# Stepwise replacements in an antibody Fv against a Pseudomonas DUF7661 protein

The starting design is an antibody Fv that sits against a helical stretch and neighboring loops of its target, a DUF7661 domain-containing protein from Pseudomonas. All structures and binding outcomes here are computed, not measured.

Target sequence: MMIYDVFGKLLGVRKAGEHWQVFRVDTGEGKHSRMHEVVIPDFVTEGEIAAWLDDIYHESARGPHREVKRLQ

Starting design: VH: EVQLVESGGGLVKPGGSLRLSCAASGFTFSKHWMHWVRQTPEKRLEWVATIWSNGAGTYFPDSVKGRFTISRDNAKNSLYLQMNSLRAEDTAVYYCARDARDPNGIYTRAMDVWGQGTTVTVSS VL: DIVMTQTPLSLSVTPGQPASISCKSSQRLRVFNGRYYLNWYLQKPGQSPQLLIYYASNRASGVPDRFSGSGSGTDFTLKISRVEAEDVGVYYCMQGQGRSPTFGGGTKVEIK

The two are predicted to dock like this:
């Protein structure tokens, strides 16, 4: 599962079949829960996901959290 | 009042170029994907281009890919469509349209605000 | 591309009577988080298109409750429970699930 730092919050993304699945990841223990409300379109490529998450959440940028970064 | 106002339409010869502009007001332009949609003389609606809120992603149908470019300037609340190598079949009314956001701020792929349109005529 | 086919091409309706418009897709539309990316628009005479329905069944802001959308898979329907004079115009469905949104050919609604 790919992990992104989205303006200080951890989101996980994985491909399930032809669709993307997005997860909220707890910083403490790597527990994650499915975020069904976040729909990454199927035509968004893996290399585009960080920019797509930036596009969705860029108004959440604060302090040192100025960009979306892929962590793994 | 939420508004989109297109400009830049006109008469152009085949092979020519034209740049359309769309001025947005009354909403946070930088939160929304934006689209161009055209309406042919036969009244068919055809999607022409999409741009992400941050400008990093753009999409086009094969009919215009490589000829048209979409861009935005979020500081000026402006959307643009550069049209090159124009053909007779590009004759249409061109609308800019805002992609709606659902309560979670995610795109609906629904075009909830449309401008008045600007007419492009490609003719000899 | 997904072809969207609307029927009928036109209809004349007595004021106060119901109307129904069909939109069929050339392939099954996918469900994303319980939703279809299937929208309906109305273009009144001399105006730009306006959004009526999104996610197949959700009314856009300010749209009267006499408009309703339904459907699944390939078959979608817009219903007007009691047609009023202000409802005249051309109705378009649109799928937005893929890279290339596509519109139906339109259904003209008139008052007789």
């Amino acid at each position: 599962m790919m992990i992104y730092d989205v303006f200080g919050k951890l989101l996980g993304v994985r491909k399930a079949g032809e669709h993307w699945q997005v997860f909220r990841v707890d910083t403490g223990e790597g527990k994650h829960s499915r975020m069904h409300e976040v729909v990454i379109p199927d035509f968004v490529t893996e290399g585009e996901i960080a920019a797509w998450l930036d596009d969705i959440y860029h108004e959440s940028a604060r302090g040192p959290h100025r960009e979306v970064k892929r962590l793994q | 009042e939420v508004q989109l106002v297109e400009s830049g339409g006109g008469l152009v010869k085949p092979g020519g170029s034209l740049r359309l502009s769309c001025a947005a007001s009354g909403f946070t332009f930088s939160k929304h994907w934006m689209h161009w949609v055209r309406q042919t003389p036969e009244k068919r609606l055809e999607w022409v281009a999409t741009i992400w809120s941050n400008g990093a992603g753009t999409y086009f149908p094969d009919s215009v890919k490589g000829r048209f470019t979409i861009s935005r300037d979020n500081a000026k609340n402006s959307l643009y469509l550069q049209m090159n190598s124009l053909r007779a079949e590009d004759t249409a009314v061109y609308y800019c349209a805002r992609d709606a956001r659902d309560p979670n701020g995610i795109y609906t792929r629904a075009m909830d605000v449309w401008g008045q349109g600007t007419t492009v005529t490609v003719s000899s | 591309d997904i072809v969207m086919t609307q029927t009928p091409l036109s209809l004349s309706v007595t004021p106060g009577q119901p109307a129904s418009i069909s939109c069929k897709s050339s392939q099954r539309l996918r469900v994303f988080n319980g939703r279809y990316y299937l929208n309906w628009y109305l273009q009144k005479p001399g105006q730009s298109p306006q959004l009526l329905i999104y996610y197949a069944s959700n009314r856009a802001s300010g749209v009267p409750d006499r408009f309703s959308g339904s459907g699944s898979g390939t078959d979608f329907t817009l219903k007007i429970s009691r047609v009023e004079a202000e409802d005249v115009g051309v109705y378009y469905c649109m799928q937005g699930q893929g890279r290339s949104p596509t519109f139906g050919g339109g259904t003209k609604v008139e008052i007789k």

Numbering runs sequentially along each chain. In CDR-H2, heavy W52 lies against target A51, W52 and D55, while heavy S53 and N54 hydrogen-bond to target D55, as does heavy W33 of CDR-H1. Heavy S30, K31 and Y107 reach target H58, E59 and I56, respectively. Heavy Y59, heavy R109 and light R99 surround target F43. In CDR-L1, light R30 forms salt bridges with target E18 and D42, light F32 meets target V39, and light N33 meets target H36.

## Step 1: heavy W52M and light R99V

One would expect the heavy W52M, light R99V variant to bind far more weakly than the start. The tryptophan covers the target helix and the arginine hydrogen-bonds to the backbone of target F43. Smaller side chains plausibly weaken both sites, but the variant cannot be placed reliably. The start remains the working design.

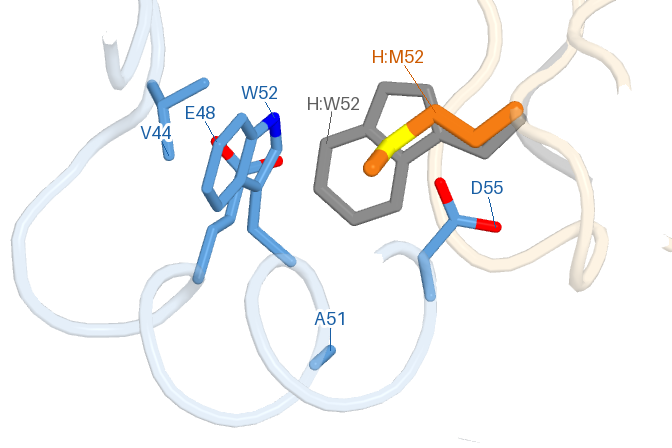
Heavy W52M, laid onto the earlier pose near target V44, E48, A51, W52 and D55, with the old side chain gray, the new one orange and target residues blue. The close-ups each come from a single predicted structure, whose polar contacts are dashed; a bond that most other predictions lack is treated as absent in the text.

## Step 2: heavy R101V and light N33T

The binder is changed by heavy R101V and light N33T, and what follows is a large predicted impairment. Heavy R101 in CDR-H3 only grazes target I56, whereas light N33 hydrogen-bonds to the backbone of target H36. Threonine may not reproduce that bond, though no dependable pose shows this. Neither replacement is kept.

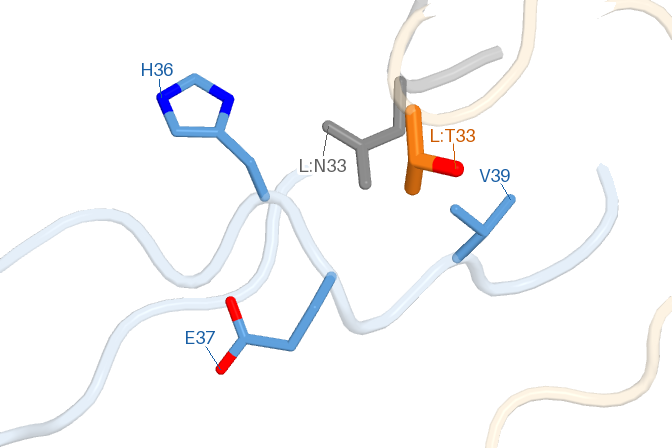
Light N33T, laid onto the earlier pose near target H36, E37 and V39.

## Step 3: heavy R101N and light N33M

The heavy R101N, light N33M variant is dropped, as it is predicted to bind far worse. Methionine removes the amide beside target H36, and heavy 101 again loses its positive charge near an acidic surface. With the pose uncertain, either could be responsible.

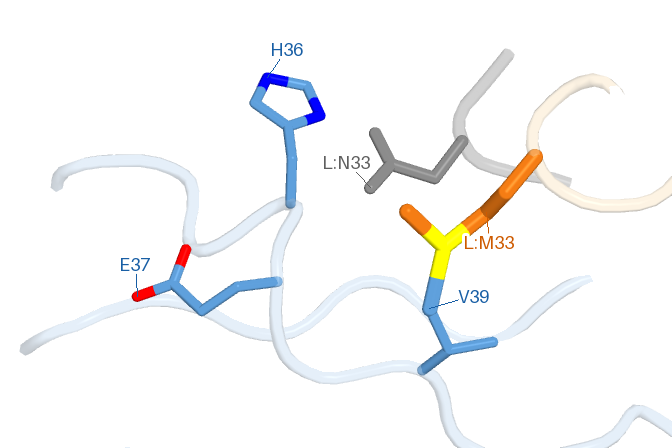
Light N33M beside target H36, E37 and V39.

## Step 4: heavy A56N and heavy N104F

On this prediction, heavy A56N with N104F would leave binding about the same. Heavy F104 in CDR-H3 now rests against target E37, while heavy 56 loses its faint touch on target A51. Heavy N54 trades a hydrogen bond to target A51 for one to D55. These shifts may cancel, and the working design stands.

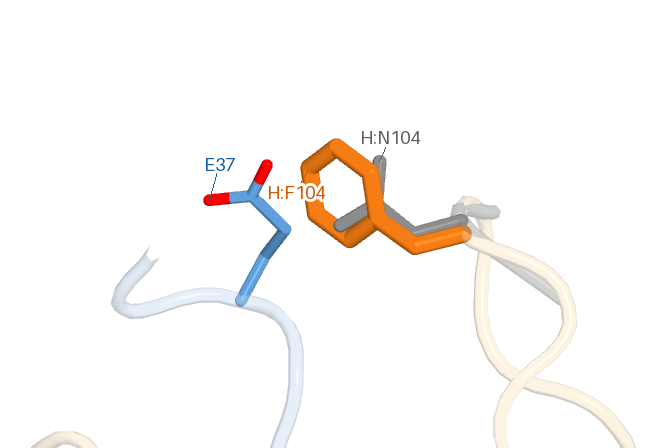
Heavy N104F beside target E37.

## Step 5: heavy Y107R and light N33L

With heavy Y107R and light N33L, predicted binding deteriorates sharply versus the working design. A charged side chain replaces the ring against hydrophobic target I56, and leucine's side chain cannot hydrogen-bond to target H36. Both are plausible costs, but no trustworthy pose emerges. The pair is discarded.

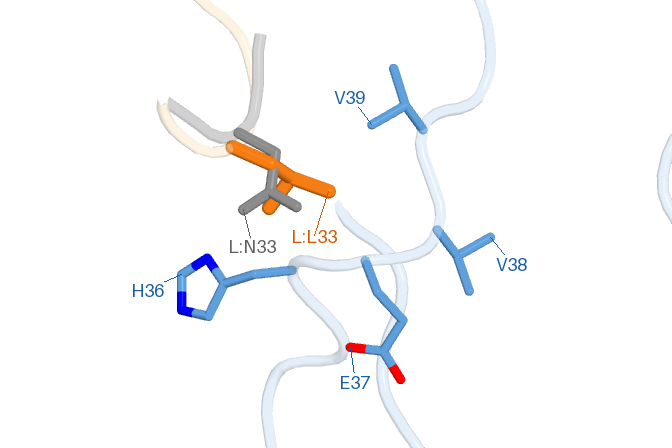
Light N33L, laid onto the earlier pose near target H36, E37, V38 and V39.

## Step 6: heavy N54H and light P101L

One would expect the heavy N54H, light P101L variant to bind more tightly than the working design. Heavy 54 gives up hydrogen bonds to target A51 and D55 and sets its new ring against target H58. Light 101 in CDR-L3 has no lasting contact before or after.

Elsewhere, heavy W33 gains target F43 and light F32 gains target I40 and P41, while losses include the heavy K31 salt bridge and the light N33 hydrogen bond. Better packing may outweigh the lost polar contacts. Both replacements carry forward.

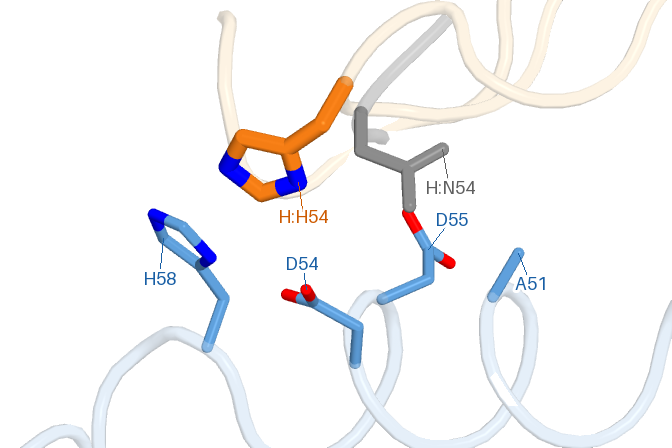
Heavy N54H near target A51, D54, D55 and H58.

## Step 7: heavy S53D and light F32I

The binder is changed by heavy S53D and light F32I, and the computed result is impaired binding. Heavy S53 makes a backbone hydrogen bond to target D55, which an aspartate might repel. Isoleucine removes the ring lying along target V39 to D42. The new arrangement is uncertain, and neither is kept.

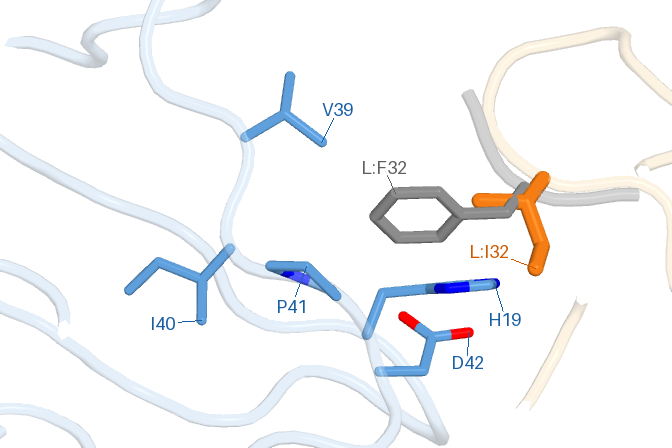
Light F32I near target H19, V39, I40, P41 and D42.

## Step 8: heavy R109G and light G98W

The heavy R109G, light G98W variant is set aside, with worse predicted binding. Glycine gives up the CDR-H3 arginine's contact with target F43, while the CDR-L3 tryptophan moves against that ring. The exchange may disturb CDR-L1, since light R30 loses target E18 and light F32 loses target V39 and I40.

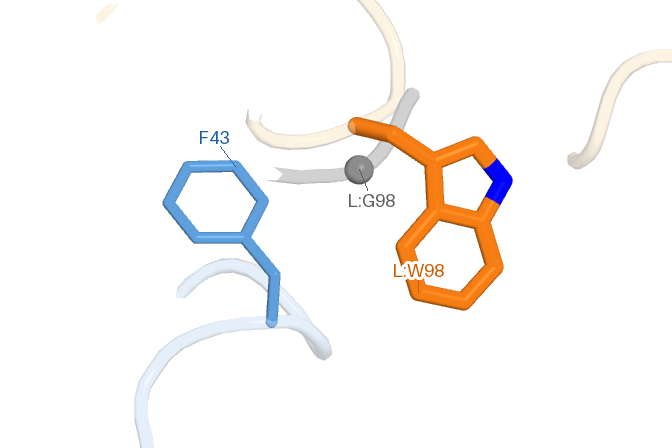
Light G98W beside target F43.

## Step 9: heavy W33I and heavy W52F

On this prediction, heavy W33I with W52F would make binding much weaker. Heavy W33 both touches target F43 and hydrogen-bonds to D55, a combination isoleucine cannot offer. Phenylalanine also has less surface for target A51 and W52. No reliable pose confirms either explanation, and both tryptophans stay.

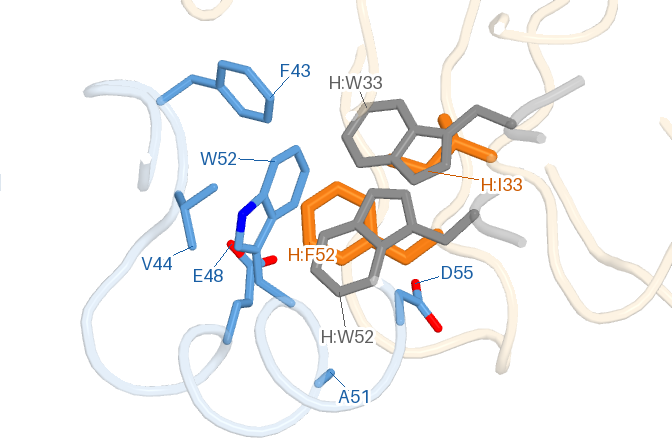
Heavy W33I and W52F near target F43, V44, E48, A51, W52 and D55.

## Step 10: heavy W52F and heavy R109M

With heavy W52F and R109M, computed binding falls far below that of the working design, which is retained. The ring over target A51 and W52 shrinks, and a positive charge beside target F43 disappears. The variant has no well-defined placement, so its contacts cannot explain the loss.

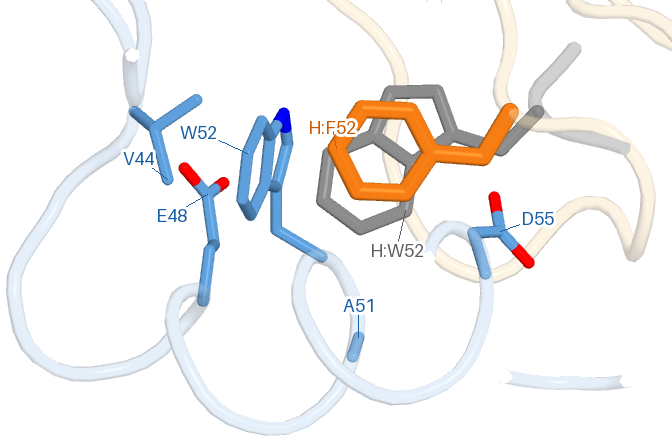
Heavy W52F near target V44, E48, A51, W52 and D55.

## Step 11: heavy A56K and heavy Y59M

One would expect the heavy A56K, Y59M variant to bind more tightly than the working design. Where alanine only brushes target A51, lysine lies along target A51, D54 and D55, with a salt bridge to D54 and a backbone hydrogen bond to D55. A long, positive side chain seems well suited to this acidic helix. Heavy M59 keeps the tyrosine's contact with target F43. Both carry forward, their separate contributions unknown.

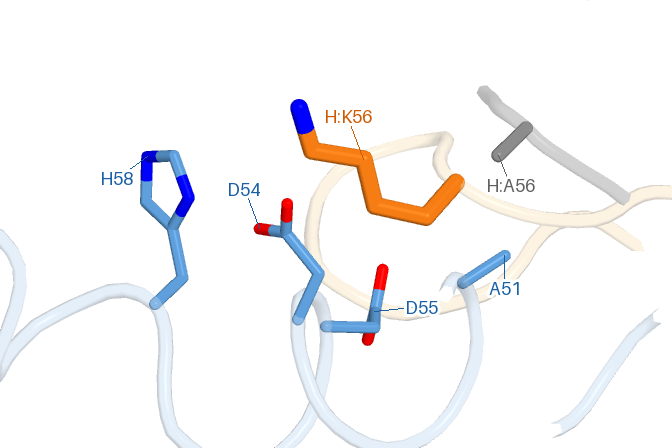
Heavy A56K near target A51, D54, D55 and H58.

## Step 12: heavy S53D and light Q97D

The binder is changed by heavy S53D and light Q97D, and severe impairment is predicted. Heavy D53 keeps the backbone hydrogen bond but brings its negative charge close to target D55, suggesting repulsion. Light 97 loses its slight touch on target F43, and light R30 its salt bridge with target E18. The pair is rejected.

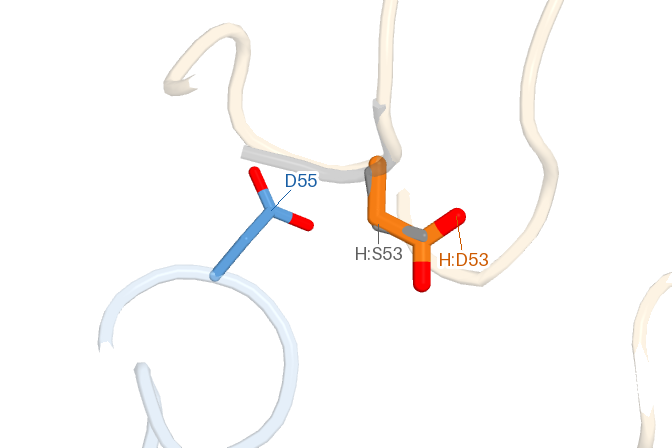
Heavy S53D beside target D55.

## Step 13: light F32V and light N33D

The light F32V, N33D variant is dropped, being expected to bind worse. Valine loses the ring's contacts with target V39, P41 and D42, while light 33 still only skims target V39. The cost could come from lost packing or from adding an acid near an acidic target surface.

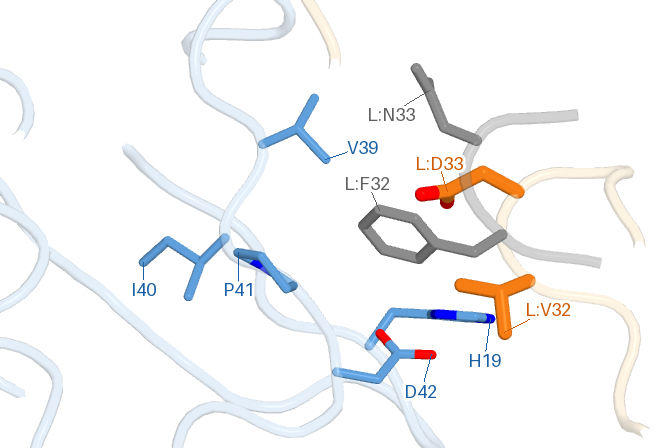
Light F32V and N33D near target H19, V39, I40, P41 and D42.

## Step 14: heavy D102G and light F32S

On this prediction, heavy D102G with light F32S would make binding stronger. Serine also loses target V39, P41 and D42, so that packing appears dispensable here. Heavy 102 in CDR-H3 has no persistent contact in either form, yet heavy W33 and I106 now reach target W52, and heavy W52 reaches target V44. Heavy K56 loses its salt bridge.

A more flexible, less acidic CDR-H3, or a less bulky CDR-L1, may let the heavy chain settle around target W52. Both replacements join the working design.

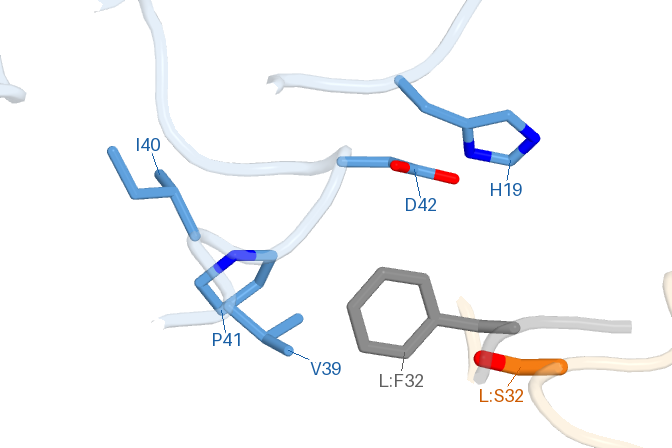
Light F32S near target H19, V39, I40, P41 and D42.

## Step 15: heavy K56A and heavy M59Y

With heavy K56A and M59Y, which restore the starting residues, predicted binding deteriorates greatly. Alanine still meets target A51 and D55 but loses D54 and the backbone hydrogen bond to D55. Tyrosine retains target F43, while heavy W52 loses target V44. Lysine and methionine stay, and their joint benefit evidently does not require the salt bridge, already absent from the working design.

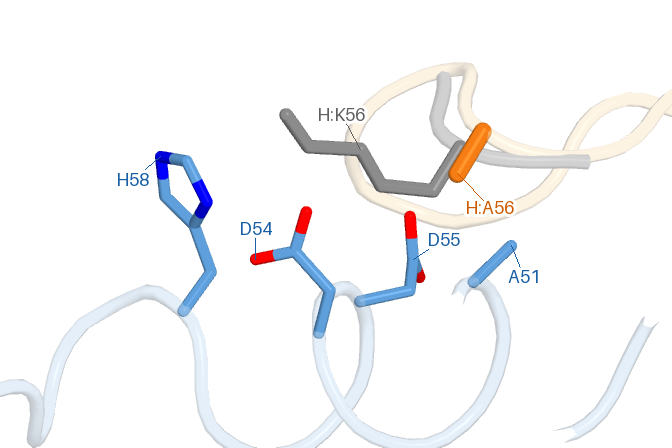
Heavy K56A near target A51, D54, D55 and H58.

## Step 16: light Q97L and light R99S

One would expect the light Q97L, R99S variant to bind more weakly than the working design. Light R99 lies against target F43, hydrogen-bonds to its backbone and by now forms a salt bridge with target E48. Serine scarcely reaches that ring, and light 97 remains marginal. Heavy W33 and Y107 also lose target W52. The arginine is the likelier cause, though it is not tested alone. Neither replacement is kept.

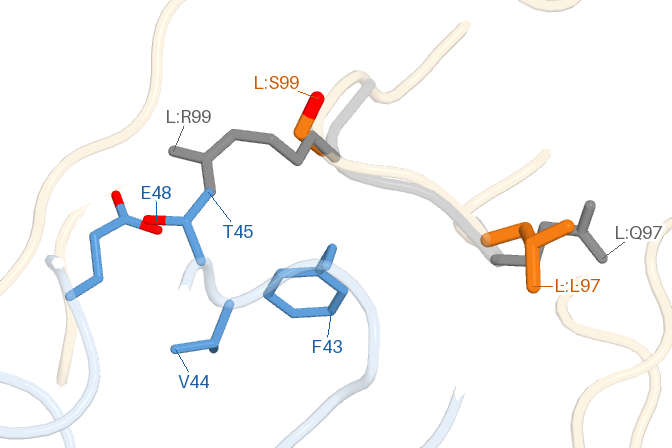
Light Q97L and R99S near target F43, V44, T45 and E48.

## Step 17: heavy S53D and light G98I

The binder is changed by heavy S53D and light G98I, and what follows is a large computed loss of binding. Aspartate may again repel target D55, and isoleucine may crowd the spot where glycine grazes target F43. The pose is too uncertain to tell, and the pair is discarded.

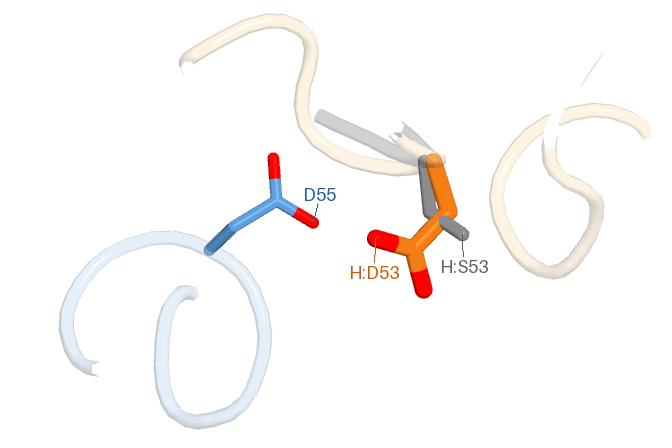
Heavy S53D, laid onto the earlier pose beside target D55.

## Step 18: heavy W52F and light G98Q

The heavy W52F, light G98Q variant is not kept, as it is modelled to bind worse. Phenylalanine holds target A51, W52 and D55 but misses V44, while glutamine adds little at target F43. Heavy W33 loses target W52, and heavy G55 and K56 lose backbone hydrogen bonds to target D55. The larger tryptophan ring may help position CDR-H2.

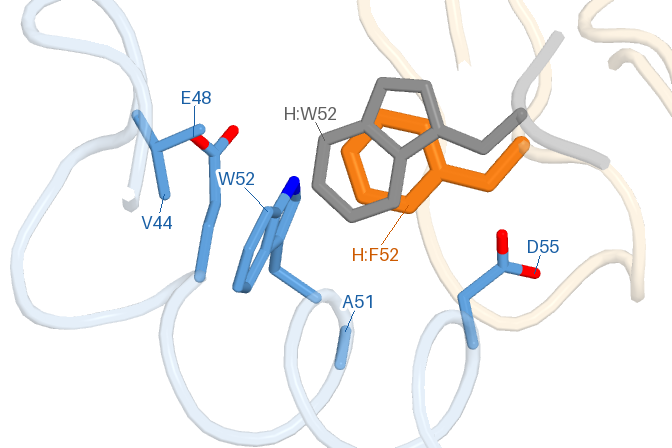
Heavy W52F near target V44, E48, A51, W52 and D55.

## The final design

The best design comes from step 14 and carries heavy N54H, A56K, Y59M and D102G with light F32S and P101L. It is predicted to bind far better than the start, with moderate confidence in the modelled interface.

Final design: VH: EVQLVESGGGLVKPGGSLRLSCAASGFTFSKHWMHWVRQTPEKRLEWVATIWSHGKGTMFPDSVKGRFTISRDNAKNSLYLQMNSLRAEDTAVYYCARDARGPNGIYTRAMDVWGQGTTVTVSS VL: DIVMTQTPLSLSVTPGQPASISCKSSQRLRVSNGRYYLNWYLQKPGQSPQLLIYYASNRASGVPDRFSGSGSGTDFTLKISRVEAEDVGVYYCMQGQGRSLTFGGGTKVEIK

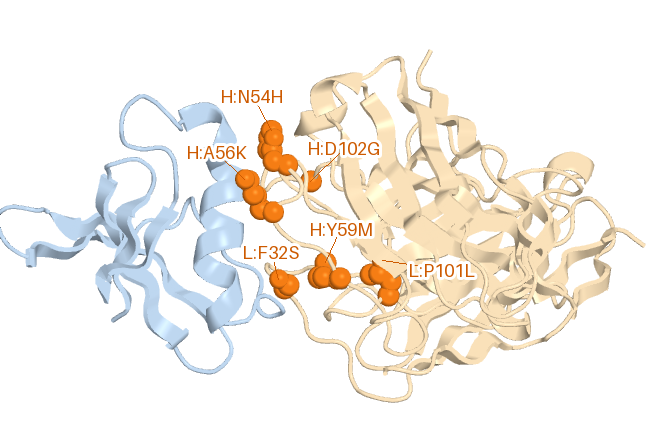
The whole final complex, with the target pale blue, the binder pale orange and side chains that differ from the start as orange spheres.

## What this target wants from a binder

The predictions favor large side chains around target F43 and W52: tryptophans at heavy 33 and 52, supported by heavy M59, I106, Y107 and R109. At light 99 they favor arginine, which combines packing and a hydrogen bond at target F43 with a salt bridge to E48.

Along the acidic helix, they favor backbone hydrogen bonds from heavy 53 through 56 to target D55, with a small neutral serine at heavy 53, histidine at heavy 54 against target H58, and a long lysine at heavy 56. An aromatic ring at light 32 appears optional.

Because the replacements come in pairs, single-residue lessons remain inferences. The predictions most consistently argue against an acid at heavy 53 and a smaller side chain at heavy 52. Every variant that replaces light N33, light G98, or an arginine at heavy 101, heavy 109 or light 99 also has weaker predicted binding, which favors leaving those residues in place.